The surface that this binder covered in the model centered on a short helix and the loop that follows it, with neighboring loops and the end of another helix alongside. It offered a few hydrophobic side chains surrounded by polar and charged ones. The target was a pyrimidine reductase of riboflavin biosynthesis from Aurantimicrobium, possibly just one domain of it, and the binder was a 64-residue minibinder. Nothing was measured at the bench, and every structure and outcome here came from prediction.

Target sequence: MVESSTRTDVQLSQIYAWPSSLTFRLNMLIGPSGTTAGEDGTSVSLTSAQDRRILRLIRKDADVVLLGAESVRKEGWFFPPTGRLIVLSKTGNLPLETCPHPDRLFIAPSLSSALHNLRENENKILCEGGLATAELVHQRVCFDEIALTFRNEDSTAPDFIDFSEYQLLSELTEKSSEMTFRFWRRAAKPH

Starting binder: SSSAESSKSAENMLRLLMRLFHAVRQDFEDANGGDNNDDFIIIFAELILEKLERDRERRERERR

Predicted structure:
């Protein structure tokens, strides 16, 4: 038998576990204005160990991270532990001299190029934004899973997502940080 | 099992190709205003063949 707090950790691990099928997951931190924290000038410190653990669960086992070029310029390179980073950039104008893993980087001039470049063993695709990139990607692939973290009760979800097509799997508010973690999965459709 | 893994791999490839189809279709429509589906079909077919060849080559390298 698992204790209540240990069962909660097991439940979260199960909820955030990736499906075996090809899955596109969005992960974004939403600031008070309904944009990503970096875009509205807010800086979010994840000082809570629980917040950091939840983010690790969302990110765990991703094969590929997908980022926009502006995110790299503003926030730096974000590679998964062992997988590849694909950066969407029409120009390729990126601070390549600071890239820690150039052998695991692909610069895609379009989303079509990024999808075309995916390898057959790369089935867990994590989009870390920013907001404009997330919108572009969603319009083309329609994310299978959406993880949004809200930094207070007045934050508003991005308007490009039709949540009526999704099922909420988890909603957790961490009281010490006032962060709310919501996780959705696209509902199965007959057609 | 080798059979179950092959079926899942084929399923994942089809899911990816469907998403690639939609993304390429959208890029083509943005560039051309929705004209001339024959050119789109040729472009997409060439992309599929290139991807299948690259995946085959990678499998062969990884089977050492």
């Amino acid at each position: 038998m698992v204790e209540s707090s240990t069962r909660t950790d097991v439940q979260l691990s199960q909820i955030y576990a990736w499906p075996s099928s090809l899955t596109f997951r969005l992960n974004m931190l939403i600031g008070p204005s309904g944009t990503t924290a970096g875009e509205d000038g807010t800086s979010v410190s994840l000082t809570s160990a629980q917040d950091r653990r939840i983010l690790r669960l969302i990110r765990k086992d991703a094969d590929v991270v997908l980022l926009g070029a502006e995110s790299v310029r503003k926030e730096g390179w974000f590679f998964p532990p062992t997988g590849r980073l694909i950066v969407l950039s029409k120009t390729g104008n990126l601070p390549l001299e600071t890239c820690p893993h150039p052998d695991r980087l692909f610069i895609a001039p379009s989303l079509s190029s990024a999808l075309h470049n995916l390898r057959e063993n790369e089935n867990k695709i994590l989009c870390e934004g920013g907001l404009a990139t997330a919108e572009l990607v969603h319009q083309r692939v329609c994310f299978d899973e959406i993880a949004l973290t809200f930094r207070n009760e007045d934050s508003t979800a991005p308007d490009f997502i039709d949540f009526s097509e999704y099922q909420l799997l988890s909603e957790l508010t961490e009281k010490s940080s006032e962060m709310t973690f919501r996780f959705w999965r696209r509902a199965a459709k007959p057609h | 099992s080798s059979s179950a893994e092959s079926s899942k791999s084929a399923e994942n490839m089809l899911r990816l190709l469907m998403r690639l189809f939609h993304a390429v279709r959208q890029d083509f429509e943005d560039a051309n205003g929705g004209d001339n589906n024959d050119d789109f079909i040729i472009i997409f077919a060439e992309l599929i063949l290139e991807k299948l060849e690259r995946d085959r080559e990678r499998r062969e390298r990884e089977r050492r």

The binder met the target with two helices. On the first, Leu16 and Leu20 lay against the target's Leu22, Leu115 and nearby residues, Arg19 reached the target's Val141 and Asp144, and Asp27 hydrogen-bonded to the target's Ser112. The second ran past the target's His116, Arg119 and Glu120. Each mutant was made from the best design so far, called the incumbent, and compared with it.

The first mutant carried D55Y, and per the model, binding moved sharply downward. Asp55, on the binder's second helix, had rested against the target's Glu120 despite their shared negative charge. Tyrosine removed that repulsion but added a large ring, which may have been hard to accommodate. The mutant could not be placed reliably on the target, so the cause remained uncertain.

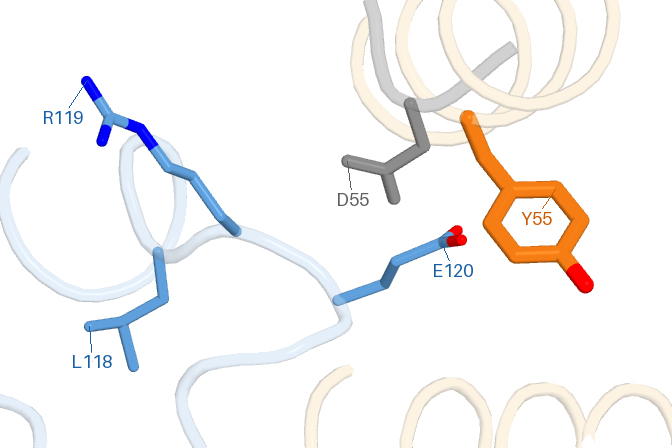
D55Y near the target's Leu118, Arg119 and Glu120, with the old side chain in gray, the new one in orange and target residues in blue. Only one of the repeated predictions is pictured each time, with dashes for its possible hydrogen bonds; the text follows the consensus of the predictions, so the two can differ.

R59A, one turn farther along the same helix, was predicted to weaken binding. The binder's Arg59 had lain against the target's Glu120 and formed a salt bridge with it. Alanine, short and uncharged, made no lasting contact, and the binder's Asp55 also slipped off Glu120. The arginine probably helped by offsetting the negative charge where these acids met.

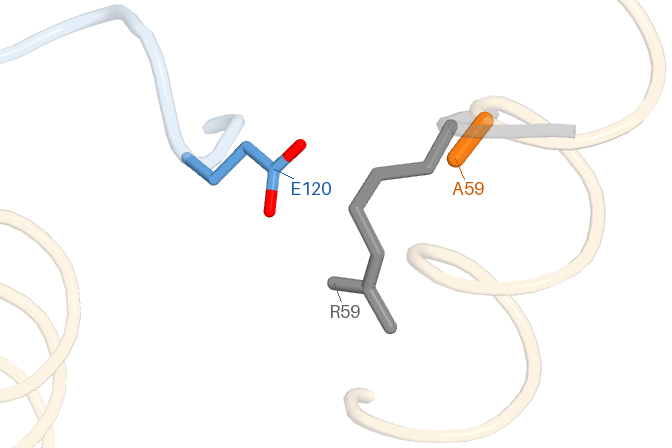
R59A beside the target's Glu120.

After L14E, R54K and R58Q together, the predicted affinity was lower. The binder's Arg54 had hydrogen-bonded to both the backbone and the side chain of the target's His116, whereas lysine merely leaned on it. Gln58 only grazed the target's Arg119, position 14 stayed out of contact, and the first helix lost some packing, including that of Leu20 on the target's Leu115. Lysine lacks arginine's broad array of hydrogen-bond donors, a plausible cause, although no edit was tested alone.

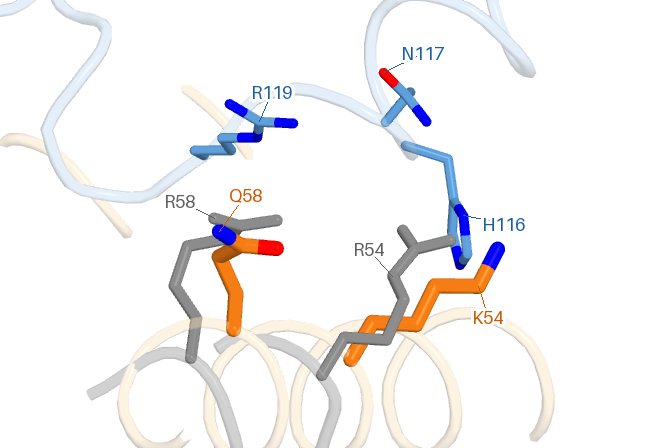
R54K and R58Q with the target's His116, Asn117 and Arg119.

Modeling suggested that, upon D55H, the binder lost much of its affinity. Histidine is smaller than tyrosine, but it likewise put a ring in place of the short acid beside the target's Glu120, and again no dependable complex emerged. Relieving a like-charge pairing was evidently not enough.

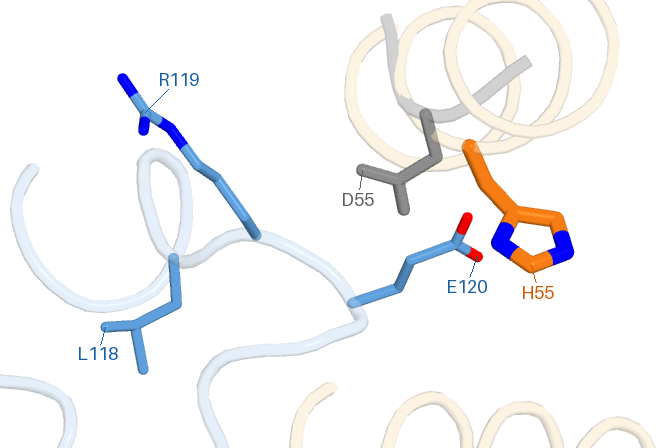
D55H, overlaid on the earlier design's pose, near the target's Leu118, Arg119 and Glu120.

With D27E, D30R and R54K, modeled binding fell steeply. In the binder, Asp27 had bonded to the target's Ser112, Asp30 had brushed Arg140, and Arg54 had held His116. The mutant had no trustworthy placement. An arginine at position 30 could have repelled the target's Arg140, and Lys54 had already appeared in a weaker mutant, but the effects could not be separated.

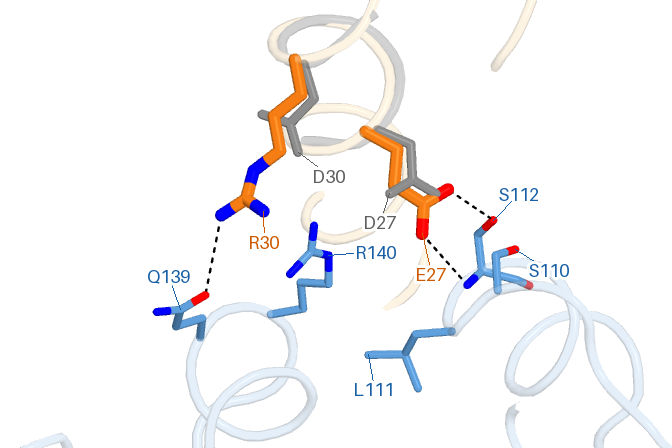
D27E and D30R with the target's Ser110, Leu111, Ser112, Gln139 and Arg140.

V24A, D27E and D38A were predicted to strengthen binding, and this mutant became the incumbent. Where the binder's Asp27 had bonded only to the target's Ser112, Glu27 reached the side chains of Ser110 and Ser112 and the backbone of Leu111 and Ser112. These residues begin a target helix, where exposed backbone NH groups suit a carboxylate, and glutamate's extra carbon probably supplied the reach. The binder's Ala23 also gained contact with Leu111. Ala24 skimmed Ser112 as valine had, and position 38 stayed clear of the target. Glu27 was the likeliest contributor, though it was never isolated and had also been in the preceding mutant.

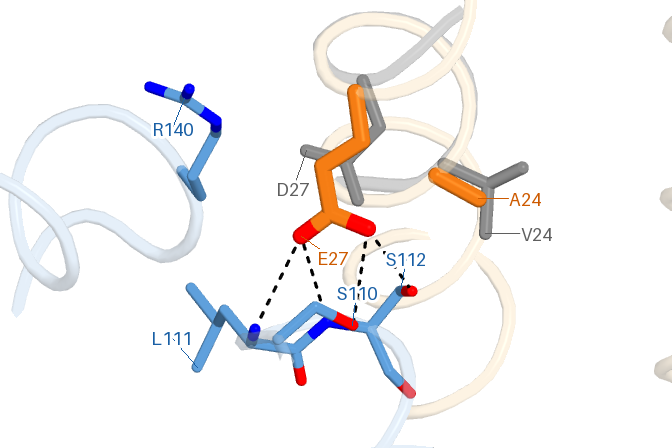
D27E and V24A with the target's Ser110, Leu111, Ser112 and Arg140.

After D55Y on this new incumbent, the computed affinity was much lower. Asp55 had still been lying against the target's Glu120, and with tyrosine there the model again found no convincing arrangement. The added bonds on the binder's first helix did not compensate for this change on the second.

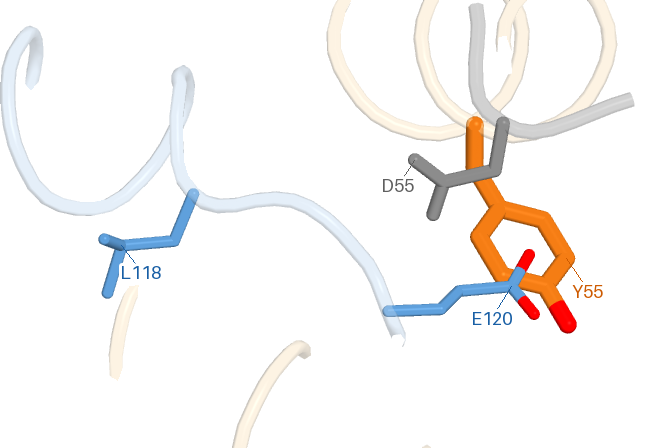
D55Y, overlaid on the earlier design's pose, near the target's Leu118 and Glu120.

Modeling suggested that R19Q, R54Y and R58E cost the binder a great deal of affinity. Its Arg19 had lain across the target's Phe24 and Val141, bonded to the backbone of Val141 and Cys142, and paired with Asp144, all despite the nearby positive charge of Arg186. Glutamine is shorter and cannot form a salt bridge. The mutant also gave up the arginines facing the target's His116 and Arg119, and with no reliable structure the loss could not be assigned to any one edit.

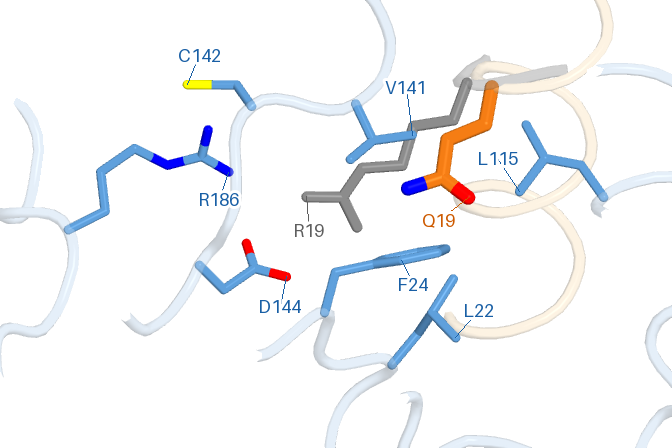
R19Q, overlaid on the earlier design's pose, among the target's Leu22, Phe24, Val141, Cys142, Asp144 and Arg186.

Per the model, L16M, E27R and D55N sent binding far downward. The binder's Leu16 had nestled among the target's Leu22, Leu115 and Leu118, and Asp55 had sat by Glu120. Methionine and asparagine were modest changes in chemistry, whereas Arg27 brought a positive hydrogen-bond donor to a helix end that favors a negative acceptor. That made E27R the main suspect, though the model gave no firm complex in which to check.

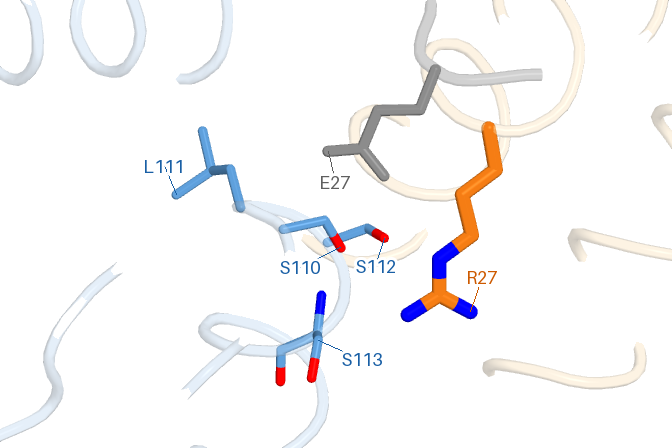
E27R, overlaid on the earlier design's pose, by the target's Ser110, Leu111, Ser112 and Ser113.

A23F alone was predicted to weaken binding severely. Ala23, on the binder's first helix, had fitted against the target's Leu111, Ser112 and Arg140. With phenylalanine, the binder found no credible position. When a mere methyl group already touches several neighbors, there is probably no room for a ring.

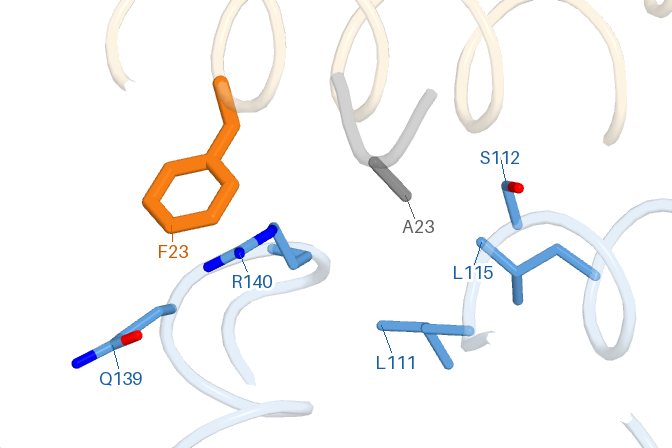
A23F, overlaid on the earlier design's pose, among the target's Leu111, Ser112, Leu115, Gln139 and Arg140.

After R15N, R58E and R59Y, the expected affinity was lower. The binder's Asn15 settled against the target's Leu22, which arginine had only grazed. However, Glu58 made no lasting contact with the target's Arg119 despite its opposite charge, and Tyr59 abandoned Glu120. The binder's Arg19 and Arg54 also lost hydrogen bonds, to the Cys142 backbone and the His116 side chain respectively. The result agreed with R59A in suggesting that the salt bridge to Glu120 mattered.

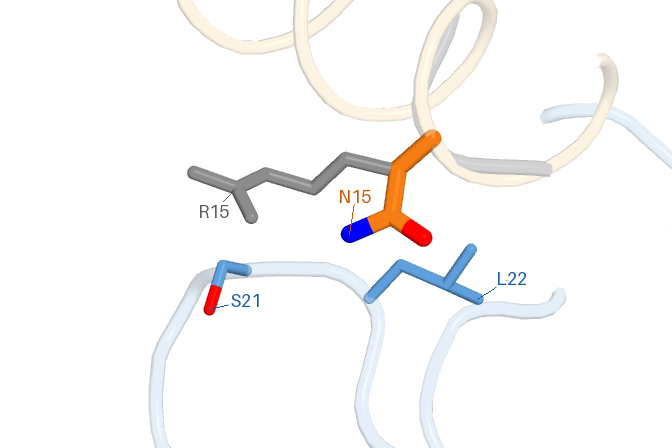
R15N beside the target's Ser21 and Leu22.

Modeling suggested that, upon K8R, Q26A and R58E, the binder roughly retained its affinity, so the incumbent stayed. Arg8 rested on the target's Ser20, which lysine had just brushed, and Ala26 touched the target's Arg140 as glutamine had. Glu58 again fell away from the target's Arg119, and the binder's Arg59 lost its close packing on Glu120. Unless gains and losses canceled, these positions were tolerant, which pointed away from R58E as the main problem in earlier mutants.

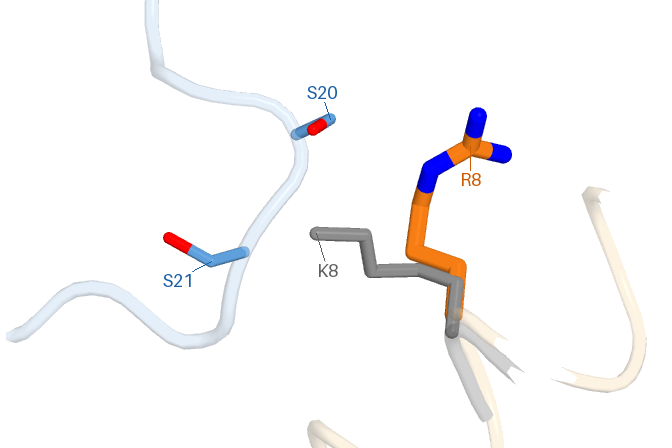
K8R beside the target's Ser20 and Ser21.

With K8L, L16Y and L20T, modeled binding dropped heavily, and no placement could be trusted. The binder's Lys8 had been marginal, but Leu16 had filled the target's leucine patch and Leu20 had covered Ser112, Leu115 and His116. A larger tyrosine and a smaller threonine, each bearing a hydroxyl, probably spoiled this hydrophobic fit, though their separate effects were unknown.

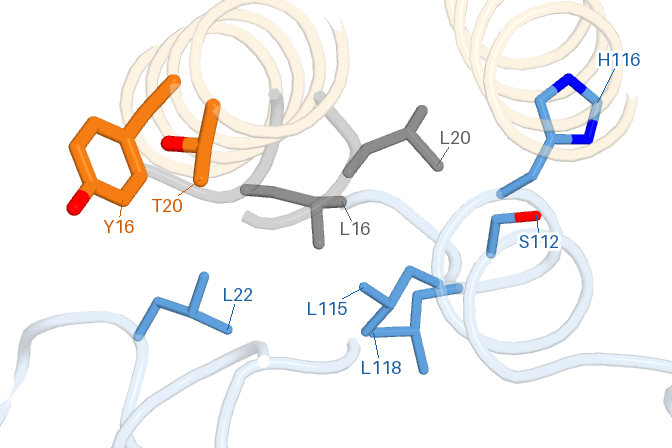
L16Y and L20T, overlaid on the earlier design's pose, with the target's Leu22, Ser112, Leu115, His116 and Leu118.

M18P was predicted to strengthen binding and was carried forward. Neither methionine nor proline at this position in the binder's first helix kept contact with the target, but the surroundings shifted. The binder's Ser9 gained a hydrogen bond to the target's Glu120, and Arg15 closed onto Ser21 and Leu22. Meanwhile Asn12 left Ser21, Leu16 left Leu118, and Asp30 lost a salt bridge with Arg140. Proline usually bends or destabilizes a helix and may have repositioned this one, but the contacts did not clearly explain the gain.

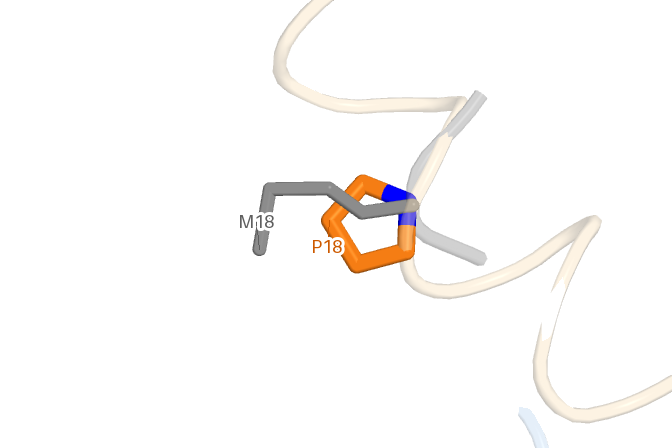
M18P, with no target residue close enough to be drawn.

After S9H, R15V and K51S, the predicted affinity was far lower. These edits replaced the binder's newly engaged Ser9 and Arg15, along with Lys51, which had lain on the target's His116 and bonded to the Leu118 backbone. Valine and serine probably lacked the reach of the long side chains they replaced. The complex was too uncertain to show which change mattered most.

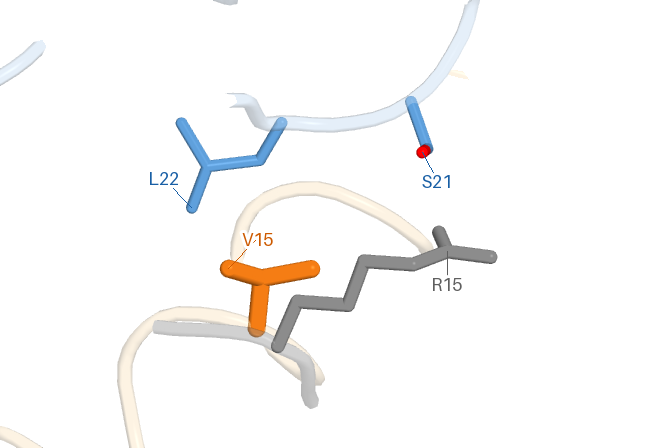
R15V, overlaid on the earlier design's pose, beside the target's Ser21 and Leu22.

Modeling suggested that, upon D55Y in the proline-containing incumbent, the binder lost much of its affinity. This time there was a structure to inspect, and Tyr55 lay against the target's Glu120. The binder's Arg58 gained a salt bridge to Glu120, and Lys51 a bond to the His116 backbone, but Arg59 and Ser9 both lost their hold on Glu120. The ring appeared to disturb the partners around that glutamate, and the new contacts did not make up for it.

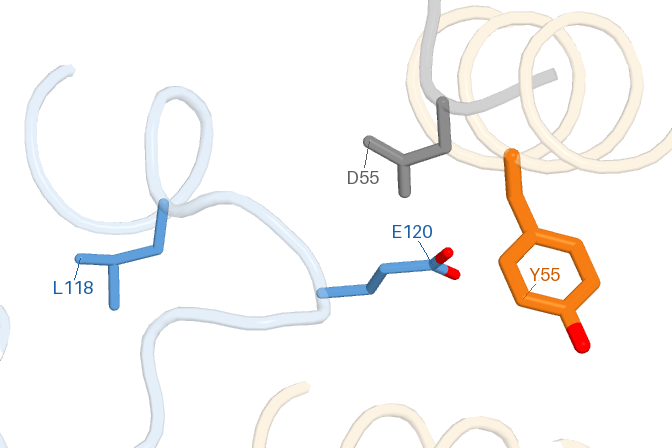
D55Y with the target's Leu118 and Glu120.

Per the model, binding after S9R moved upward, making this mutant the incumbent. The binder's Ser9 had hydrogen-bonded to the target's Glu120, and Arg9 lay against that residue instead. No salt bridge between them was seen, but a longer, positive side chain plausibly suited a spot where Glu120 sat close to the binder's Asp55.

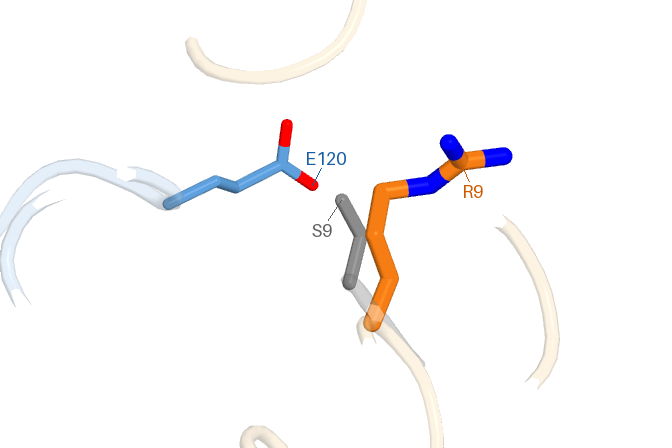
S9R beside the target's Glu120.

That mutant was the best design overall. It carried S9R, M18P, V24A, D27E and D38A, had a confidently modeled interface, and was predicted to bind far better than the starting binder.

Final binder: SSSAESSKRAENMLRLLPRLFHAARQEFEDANGGDNNADFIIIFAELILEKLERDRERRERERR

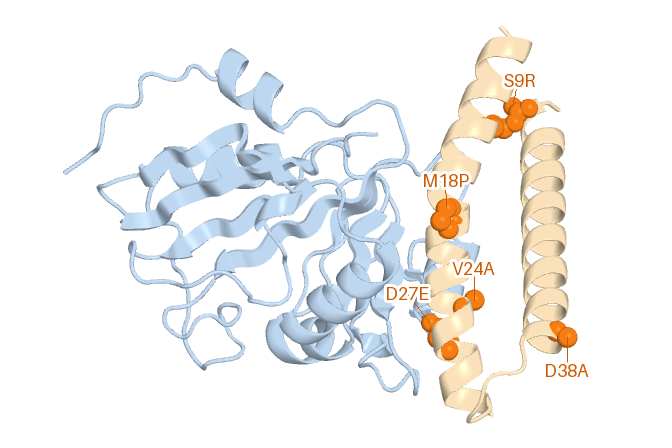
The whole final complex, with the target in pale blue, the binder in pale orange and the side chains that differ from the start as orange spheres.

For this target, the predictions favored a first binder helix with leucines at 16 and 20 over the Leu22 and Leu115 region, a small alanine at 23, and glutamate at 27 to cap the helix beginning at Ser110 to Ser112. The best design also used arginines at 15 and 19 to reach the target's Asp144, and Lys51 and Arg54 to bond around His116 and Leu118. Many of these preferences rested on combined edits. Single edits supported alanine over phenylalanine at 23, and arginines at 9 and 59 beside the target's Glu120. Proline at 18 helped indirectly and is not a general rule for helices, while positions 8, 26 and 58 seemed more forgiving. The predictions argued against rings at 23 or 55, polar replacements for the central leucines, a positive charge at 27, and shortening the basic side chains that held the target's backbone.